# A minibinder for a type VI secretion amidase effector

The starting design is a 76-residue, three-helix minibinder lying against type VI secretion system amidase effector protein 4 from Bacteroidota. All structures and binding outcomes here come from computation, and none has been measured.

Target sequence: MALFDRLWTNLPTNLVFPCDQVRYQNQCAIRMSVALQKSEISVRDCPAVKCDFHLSEHNTIKHFLRAQELANWFKQSGLFGKTNIYERATLNKLGTRAVFSNRKGIIFIEDGWGPTDHIDLWNGQFIKNGGSDYLEKGVRIWFWDVLQKGLPGLDHCLIPDR

Starting binder: MRYRDLAEEKAREIYEEGYEDYLDAYEDSGLSAEEKEAEARKMALNMLAFEIVYAKKRGNRELARALLRIRAEKKQ

Helix 1 runs along the target's Asp145 to Leu158 stretch and reaches its Lys82. Helix 2 covers target Leu3, Arg6, Glu40 and the loop around Phe80, while helix 3 touches target Leu151. Each step changes the baseline, the best design so far. Residues belong to the binder unless assigned to the target.

## p.Phe50Asp

What does a charge do midway along helix 2? Predicted binding is greatly reduced, with no reliable pose. Phe50 rests on target Leu3 and Leu79, greasy neighbors that probably cannot compensate a carboxylate for losing water.

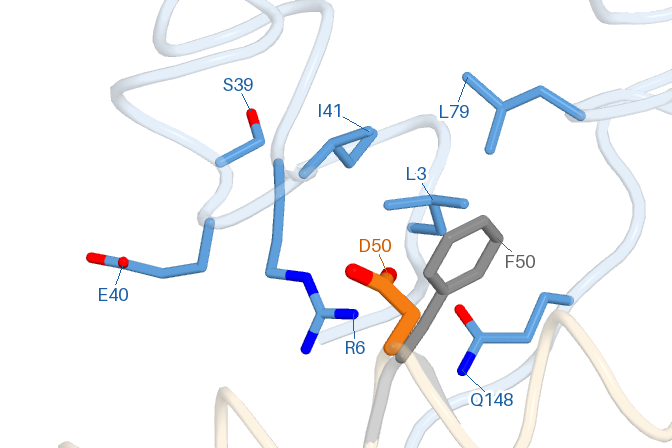
p.Phe50Asp is overlaid on the earlier pose near target Leu3 and Leu79, with the old side chain gray, the new orange and target residues blue. Here and below, any dashes link polar atoms that lie close in one sampled model; some don't hold up in repeat predictions, and the text doesn't count them.

## p.Leu6Phe/p.Tyr26Phe/p.Leu63Arg

How do changes to helices 1 and 3 combine? Predicted affinity falls sharply, and placement becomes uncertain. In the baseline, Leu6 meets target Leu154, Tyr26 hydrogen-bonds to the target's Lys82 backbone, and Leu63 meets target Leu151. Added bulk, a missing hydroxyl or a charge beside leucine could each be responsible.

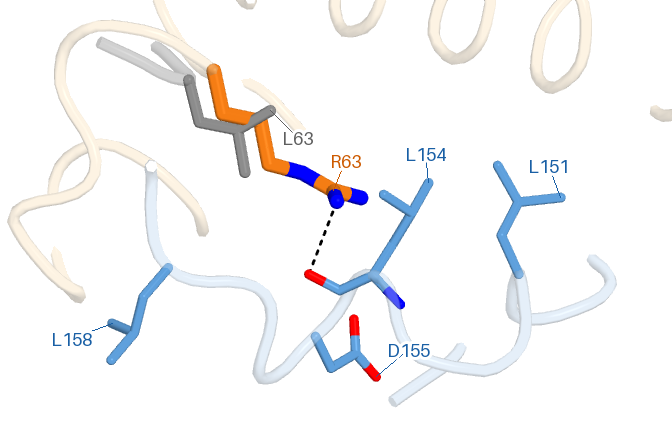
p.Leu63Arg is shown with target Leu151 and Leu154.

## p.Glu39Pro/p.Phe50Thr/p.Gly59Leu

What follows from changing helix 2 and the next loop? The variant badly underperforms in silico, yielding no dependable pose. Glu39 only grazes the target and Gly59 has no steady partner, but proline may disrupt the helix and leucine strain the turn. Threonine also offers target Leu3 and Leu79 less nonpolar surface than Phe50.

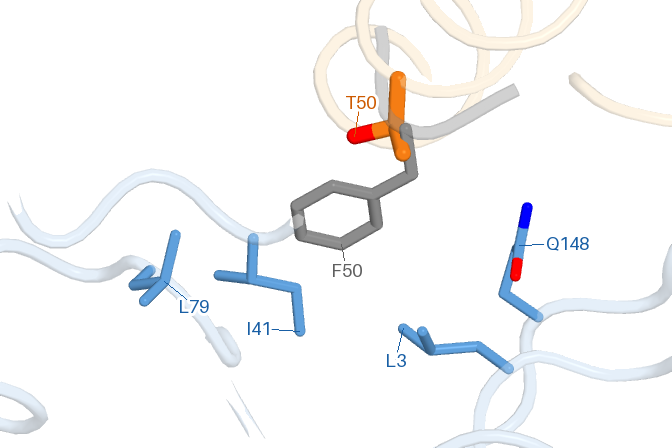
p.Phe50Thr is overlaid on the earlier pose near target Leu3 and Leu79.

## p.Val53Ala

Does size matter at this helix 2 position? Predicted binding is improved, making this the baseline. Alanine keeps valine's contact with target Glu40, and Asn46 gains a hydrogen bond to the target's Leu79 backbone. The smaller side chain may let the helix settle closer.

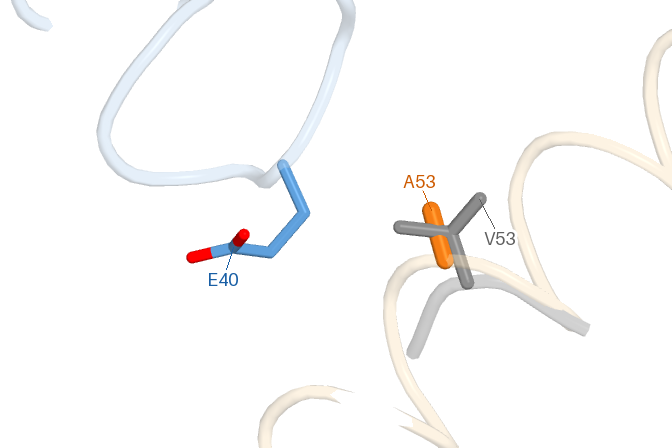
p.Val53Ala is shown with target Glu40.

## p.Tyr3Asn/p.Arg58Asn/p.Arg61Glu

What happens when a ring and two arginines are replaced? Predicted affinity rises, and all three changes are kept. Yet Tyr3's packing on target Leu158 and Arg58's salt bridge to target Asp155 disappear, as do Leu6's contact with target Leu154 and Glu51's with target Gln148. Position 61 has no steady partner either way. The contacts do not explain the gain.

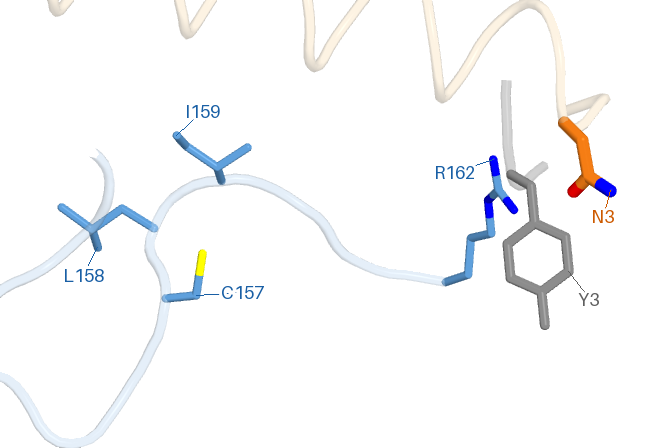
p.Tyr3Asn is shown with target Cys157, Leu158 and Ile159.

## p.Glu62Ser

How does serine fare in helix 3? Predicted binding is essentially unchanged, so the baseline stays. Glutamate has no lasting contact, and serine merely brushes target Ile159 and Asp161. Glu51 regains target Gln148 without evident benefit.

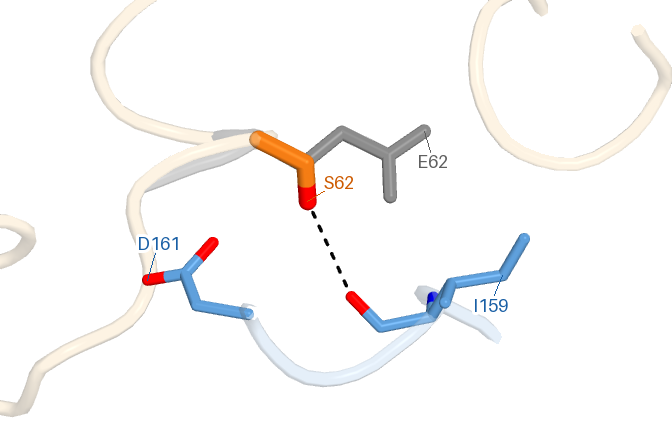
p.Glu62Ser is shown near target Ile159 and Asp161, with the old binder overlaid on the new pose.

## p.Ile14Phe

What does a ring do midway along helix 1? It is computed to be favorable and is carried forward. Ile14 has no steady contact in the baseline, whereas phenylalanine reaches target Gln148 and Leu151, plausibly filling a gap. Leu63 also gains packing on target Leu151 and Leu154, and Glu51 hydrogen-bonds to target Gln148.

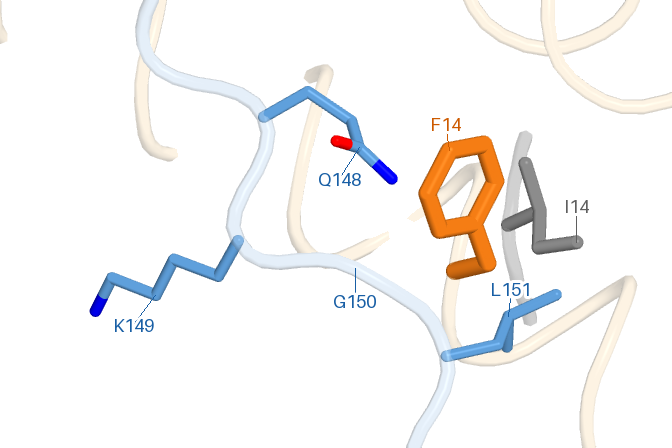
p.Ile14Phe is shown with target Gln148 and Leu151.

## p.Asn3Tyr/p.Glu13Lys/p.Glu39Phe

How do two aromatics and a charge reversal fare? The combination is superior by the score and becomes the baseline. Tyr3 recovers target Leu158, and Phe39 lies against target Gly81 and Lys82, which glutamate only skimmed. Position 13 remains without a partner. Lys42 gains target Gly78, while Asp21 loses target Leu147. Added ring packing may help, though no change is isolated.

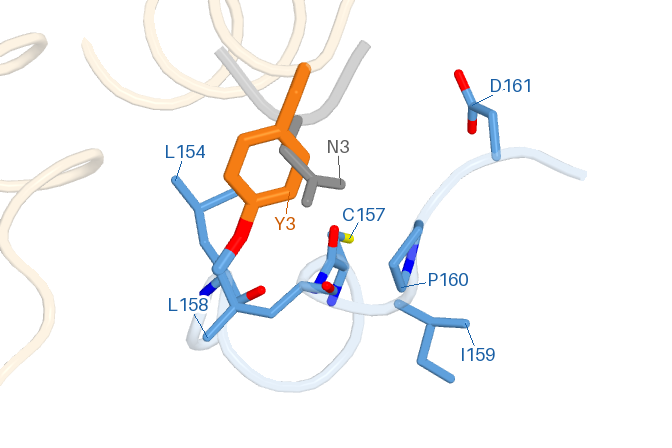
p.Asn3Tyr is shown with target Leu158 and Pro160.

## p.Asn46Tyr

What if helix 2's asparagine becomes tyrosine? Predicted affinity plunges, and no convincing pose remains. Asn46 hydrogen-bonds to the backbone of target Gly78 and Leu79. Tyrosine is probably too bulky to reproduce that close polar fit.

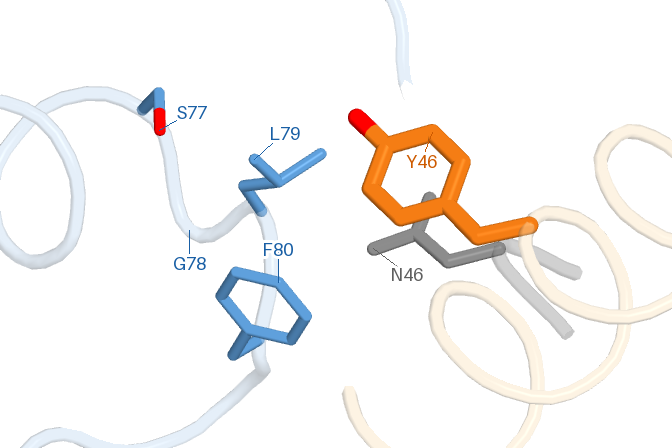
p.Asn46Tyr is shown with target Gly78 and Leu79.

## p.Tyr22Val/p.Leu31Asp/p.Phe39Glu

What comes of a valine and two acids? Predicted binding is reduced. Loop residue Asp31 trades packing on target Lys82 for a salt bridge, Glu39 hydrogen-bonds to that lysine's backbone, and Ser29 loses contact with it. Valine cannot make Tyr22's hydrogen bonds to the backbone of target Asp145 and Leu147, a loss that may outweigh the new bonds.

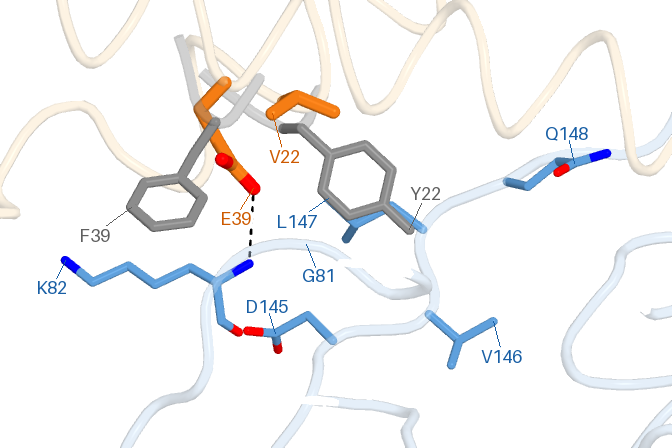
p.Tyr22Val and p.Phe39Glu are shown with target Gly81, Lys82, Asp145 and Leu147.

## p.Phe14Glu/p.Asn60Ile/p.Leu67Ala

What does changing the residues around target Leu151 do? The result is far inferior by the score. Glu14 hydrogen-bonds to target Gln148 but puts a charge against Leu151, which Ala67 no longer reaches. Loop position 60 stays marginal. Poorer nonpolar cover for that target leucine is a plausible cause.

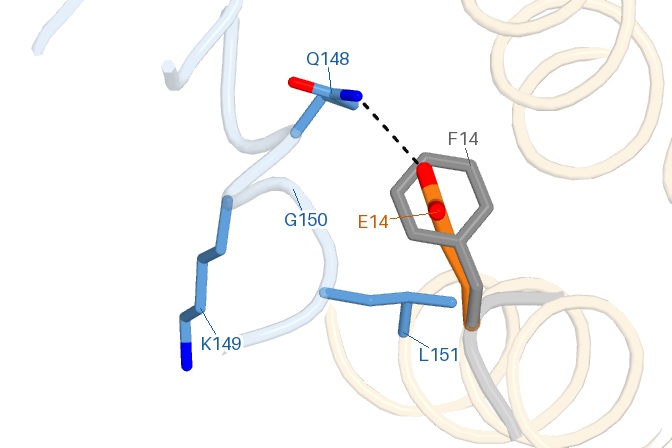
p.Phe14Glu is shown with target Gln148 and Leu151.

## p.Gly18Ser/p.Phe39Glu/p.Asn58Phe

What if one phenylalanine leaves helix 2, another enters, and helix 1 gains a serine? The set is computed to be unfavorable. Positions 18 and 58 have no steady contacts before or after. Glu39 scarcely reaches target Gly81 and Lys82, and Lys42 loses target Gly78. This again suggests, without isolating it, a contribution from Phe39.

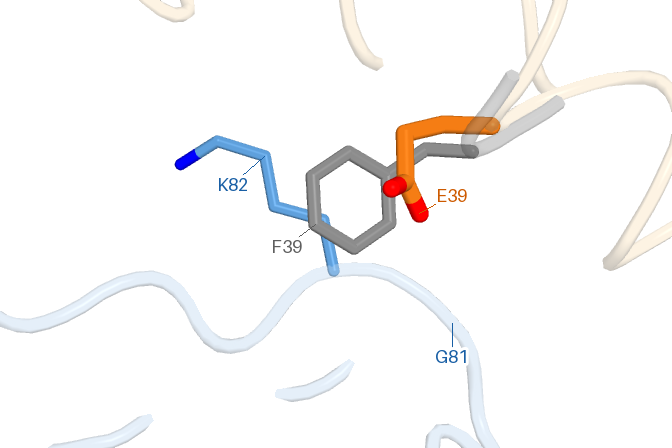
p.Phe39Glu is shown with target Gly81 and Lys82.

## p.Ala7Phe

How does bulk early in helix 1 fare? Predicted affinity holds about level, and alanine stays. Ala7 touches target Leu154, whereas the ring finds no steady partner. Met47 gains target Leu3, but hydrogen bonds from Tyr22 to target Asp145 and Glu51 to target Gln148 lapse.

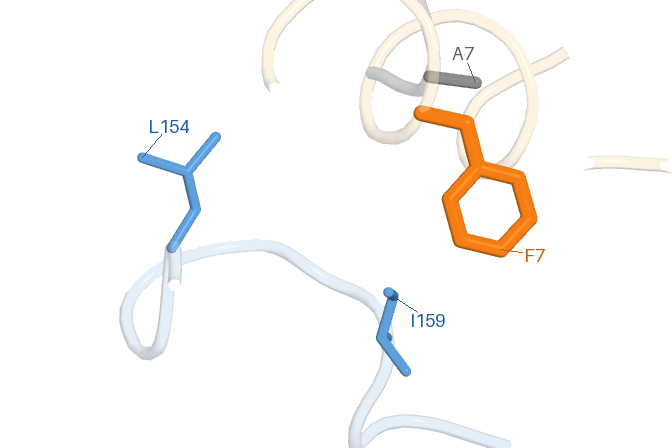
p.Ala7Phe is shown with target Leu154 and Ile159.

## p.Lys10Gln/p.Phe50Tyr/p.Lys57Tyr

What do two tyrosines and a glutamine bring? The variant underperforms in silico. Gln10 preserves lysine's packing on target Leu154. Tyr50 hydrogen-bonds to the target's Leu79 backbone but loses target Phe80, and Tyr57 touches target Glu40 without lysine's salt bridge. Either the polar hydroxyl at 50 or the lost charge at 57 could be costly.

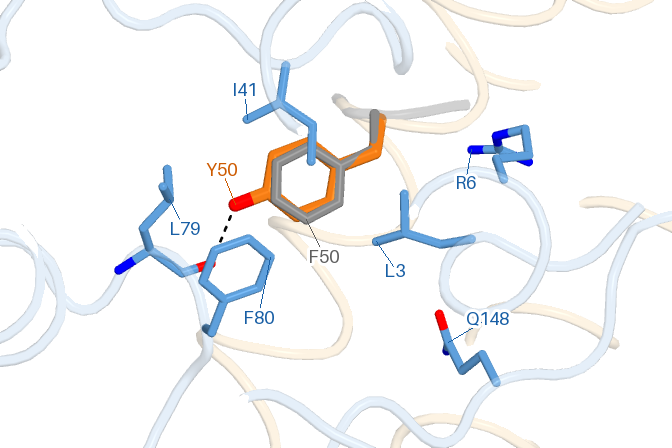
p.Phe50Tyr is shown with target Leu3, Ile41, Leu79 and Phe80.

## p.Ala25Phe/p.Tyr26Trp/p.Glu51Ala

How does enlarging two neighbors while trimming a glutamate turn out? Predicted binding is severely reduced, with no trustworthy pose. Ala25 just grazes target Leu147, so adjacent large rings may crowd that area. Tryptophan lacks Tyr26's hydroxyl, and alanine cannot make Glu51's bonds to target Arg6 and Gln148. Their separate effects are unknown.

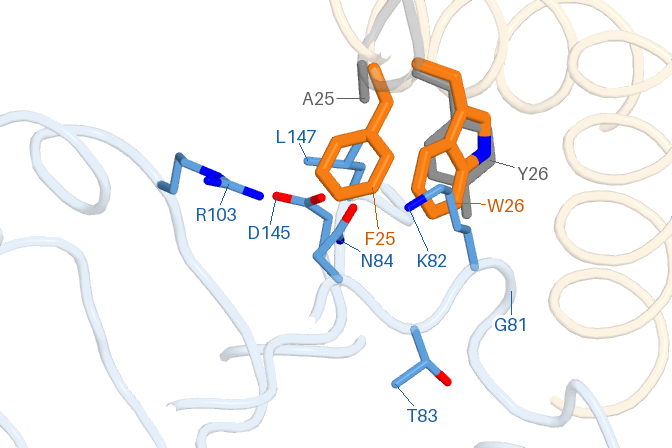
p.Tyr26Trp and p.Ala25Phe are overlaid on the earlier pose near target Lys82, Asp145 and Leu147.

## p.Tyr26Asp

What does an acid do opposite target Lys82? It is computed to be strongly unfavorable. Aspartate still touches the lysine and forms a salt bridge, but loses tyrosine's hydrogen bond to its backbone. Lys42 gains a bond to the target's Ser77 backbone. Since the phenylalanine and tryptophan variants also fare poorly, albeit alongside other changes, tyrosine's reach and hydroxyl probably matter together.

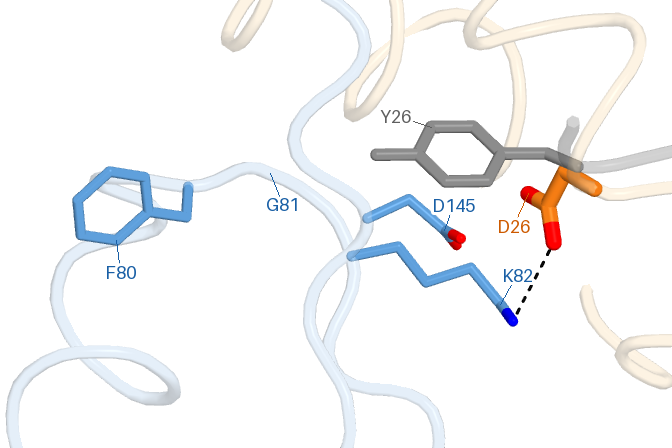
p.Tyr26Asp is shown with target Gly81 and Lys82.

## The resulting design

The best design carries p.Glu13Lys/p.Ile14Phe/p.Glu39Phe/p.Val53Ala/p.Arg58Asn/p.Arg61Glu, with Tyr3 restored. Its predicted binding is greatly improved over the start, and its modelled interface is confident.

Final binder: MRYRDLAEEKARKFYEEGYEDYLDAYEDSGLSAEEKEAFARKMALNMLAFEIAYAKKNGNEELARALLRIRAEKKQ

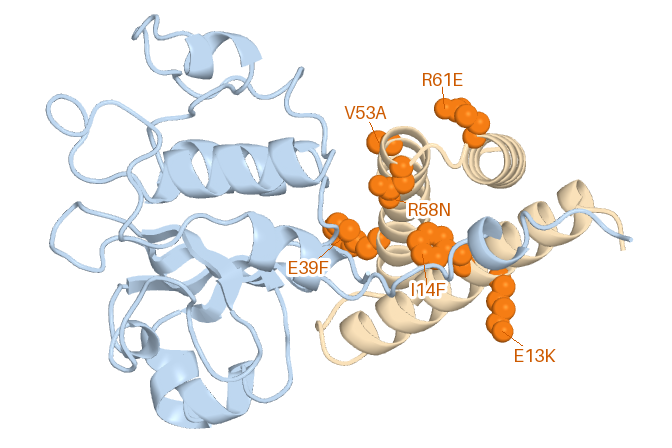
The final complex shows the target in pale blue, the binder in pale orange and side chains that differ from the start as orange spheres.

## What this target wants

The predictions favor nonpolar cover in two places: Phe50 against target Leu3, Ile41, Leu79 and Phe80, and Phe14 with Leu63 and Leu67 around target Leu151. They also favor side chains that bond to the target's backbone, namely Asn46 at Gly78 and Leu79, and Tyr26 at Lys82. Position 53 does better with alanine than valine.

Evidence from combined changes more tentatively supports Tyr22, Phe39, and the charges of Glu51 and Lys57, which pair with target Arg6 and Glu40.

The predictions argue against polar residues at 50, bulk at 46, and trading Tyr26 for an acid, even when a salt bridge results.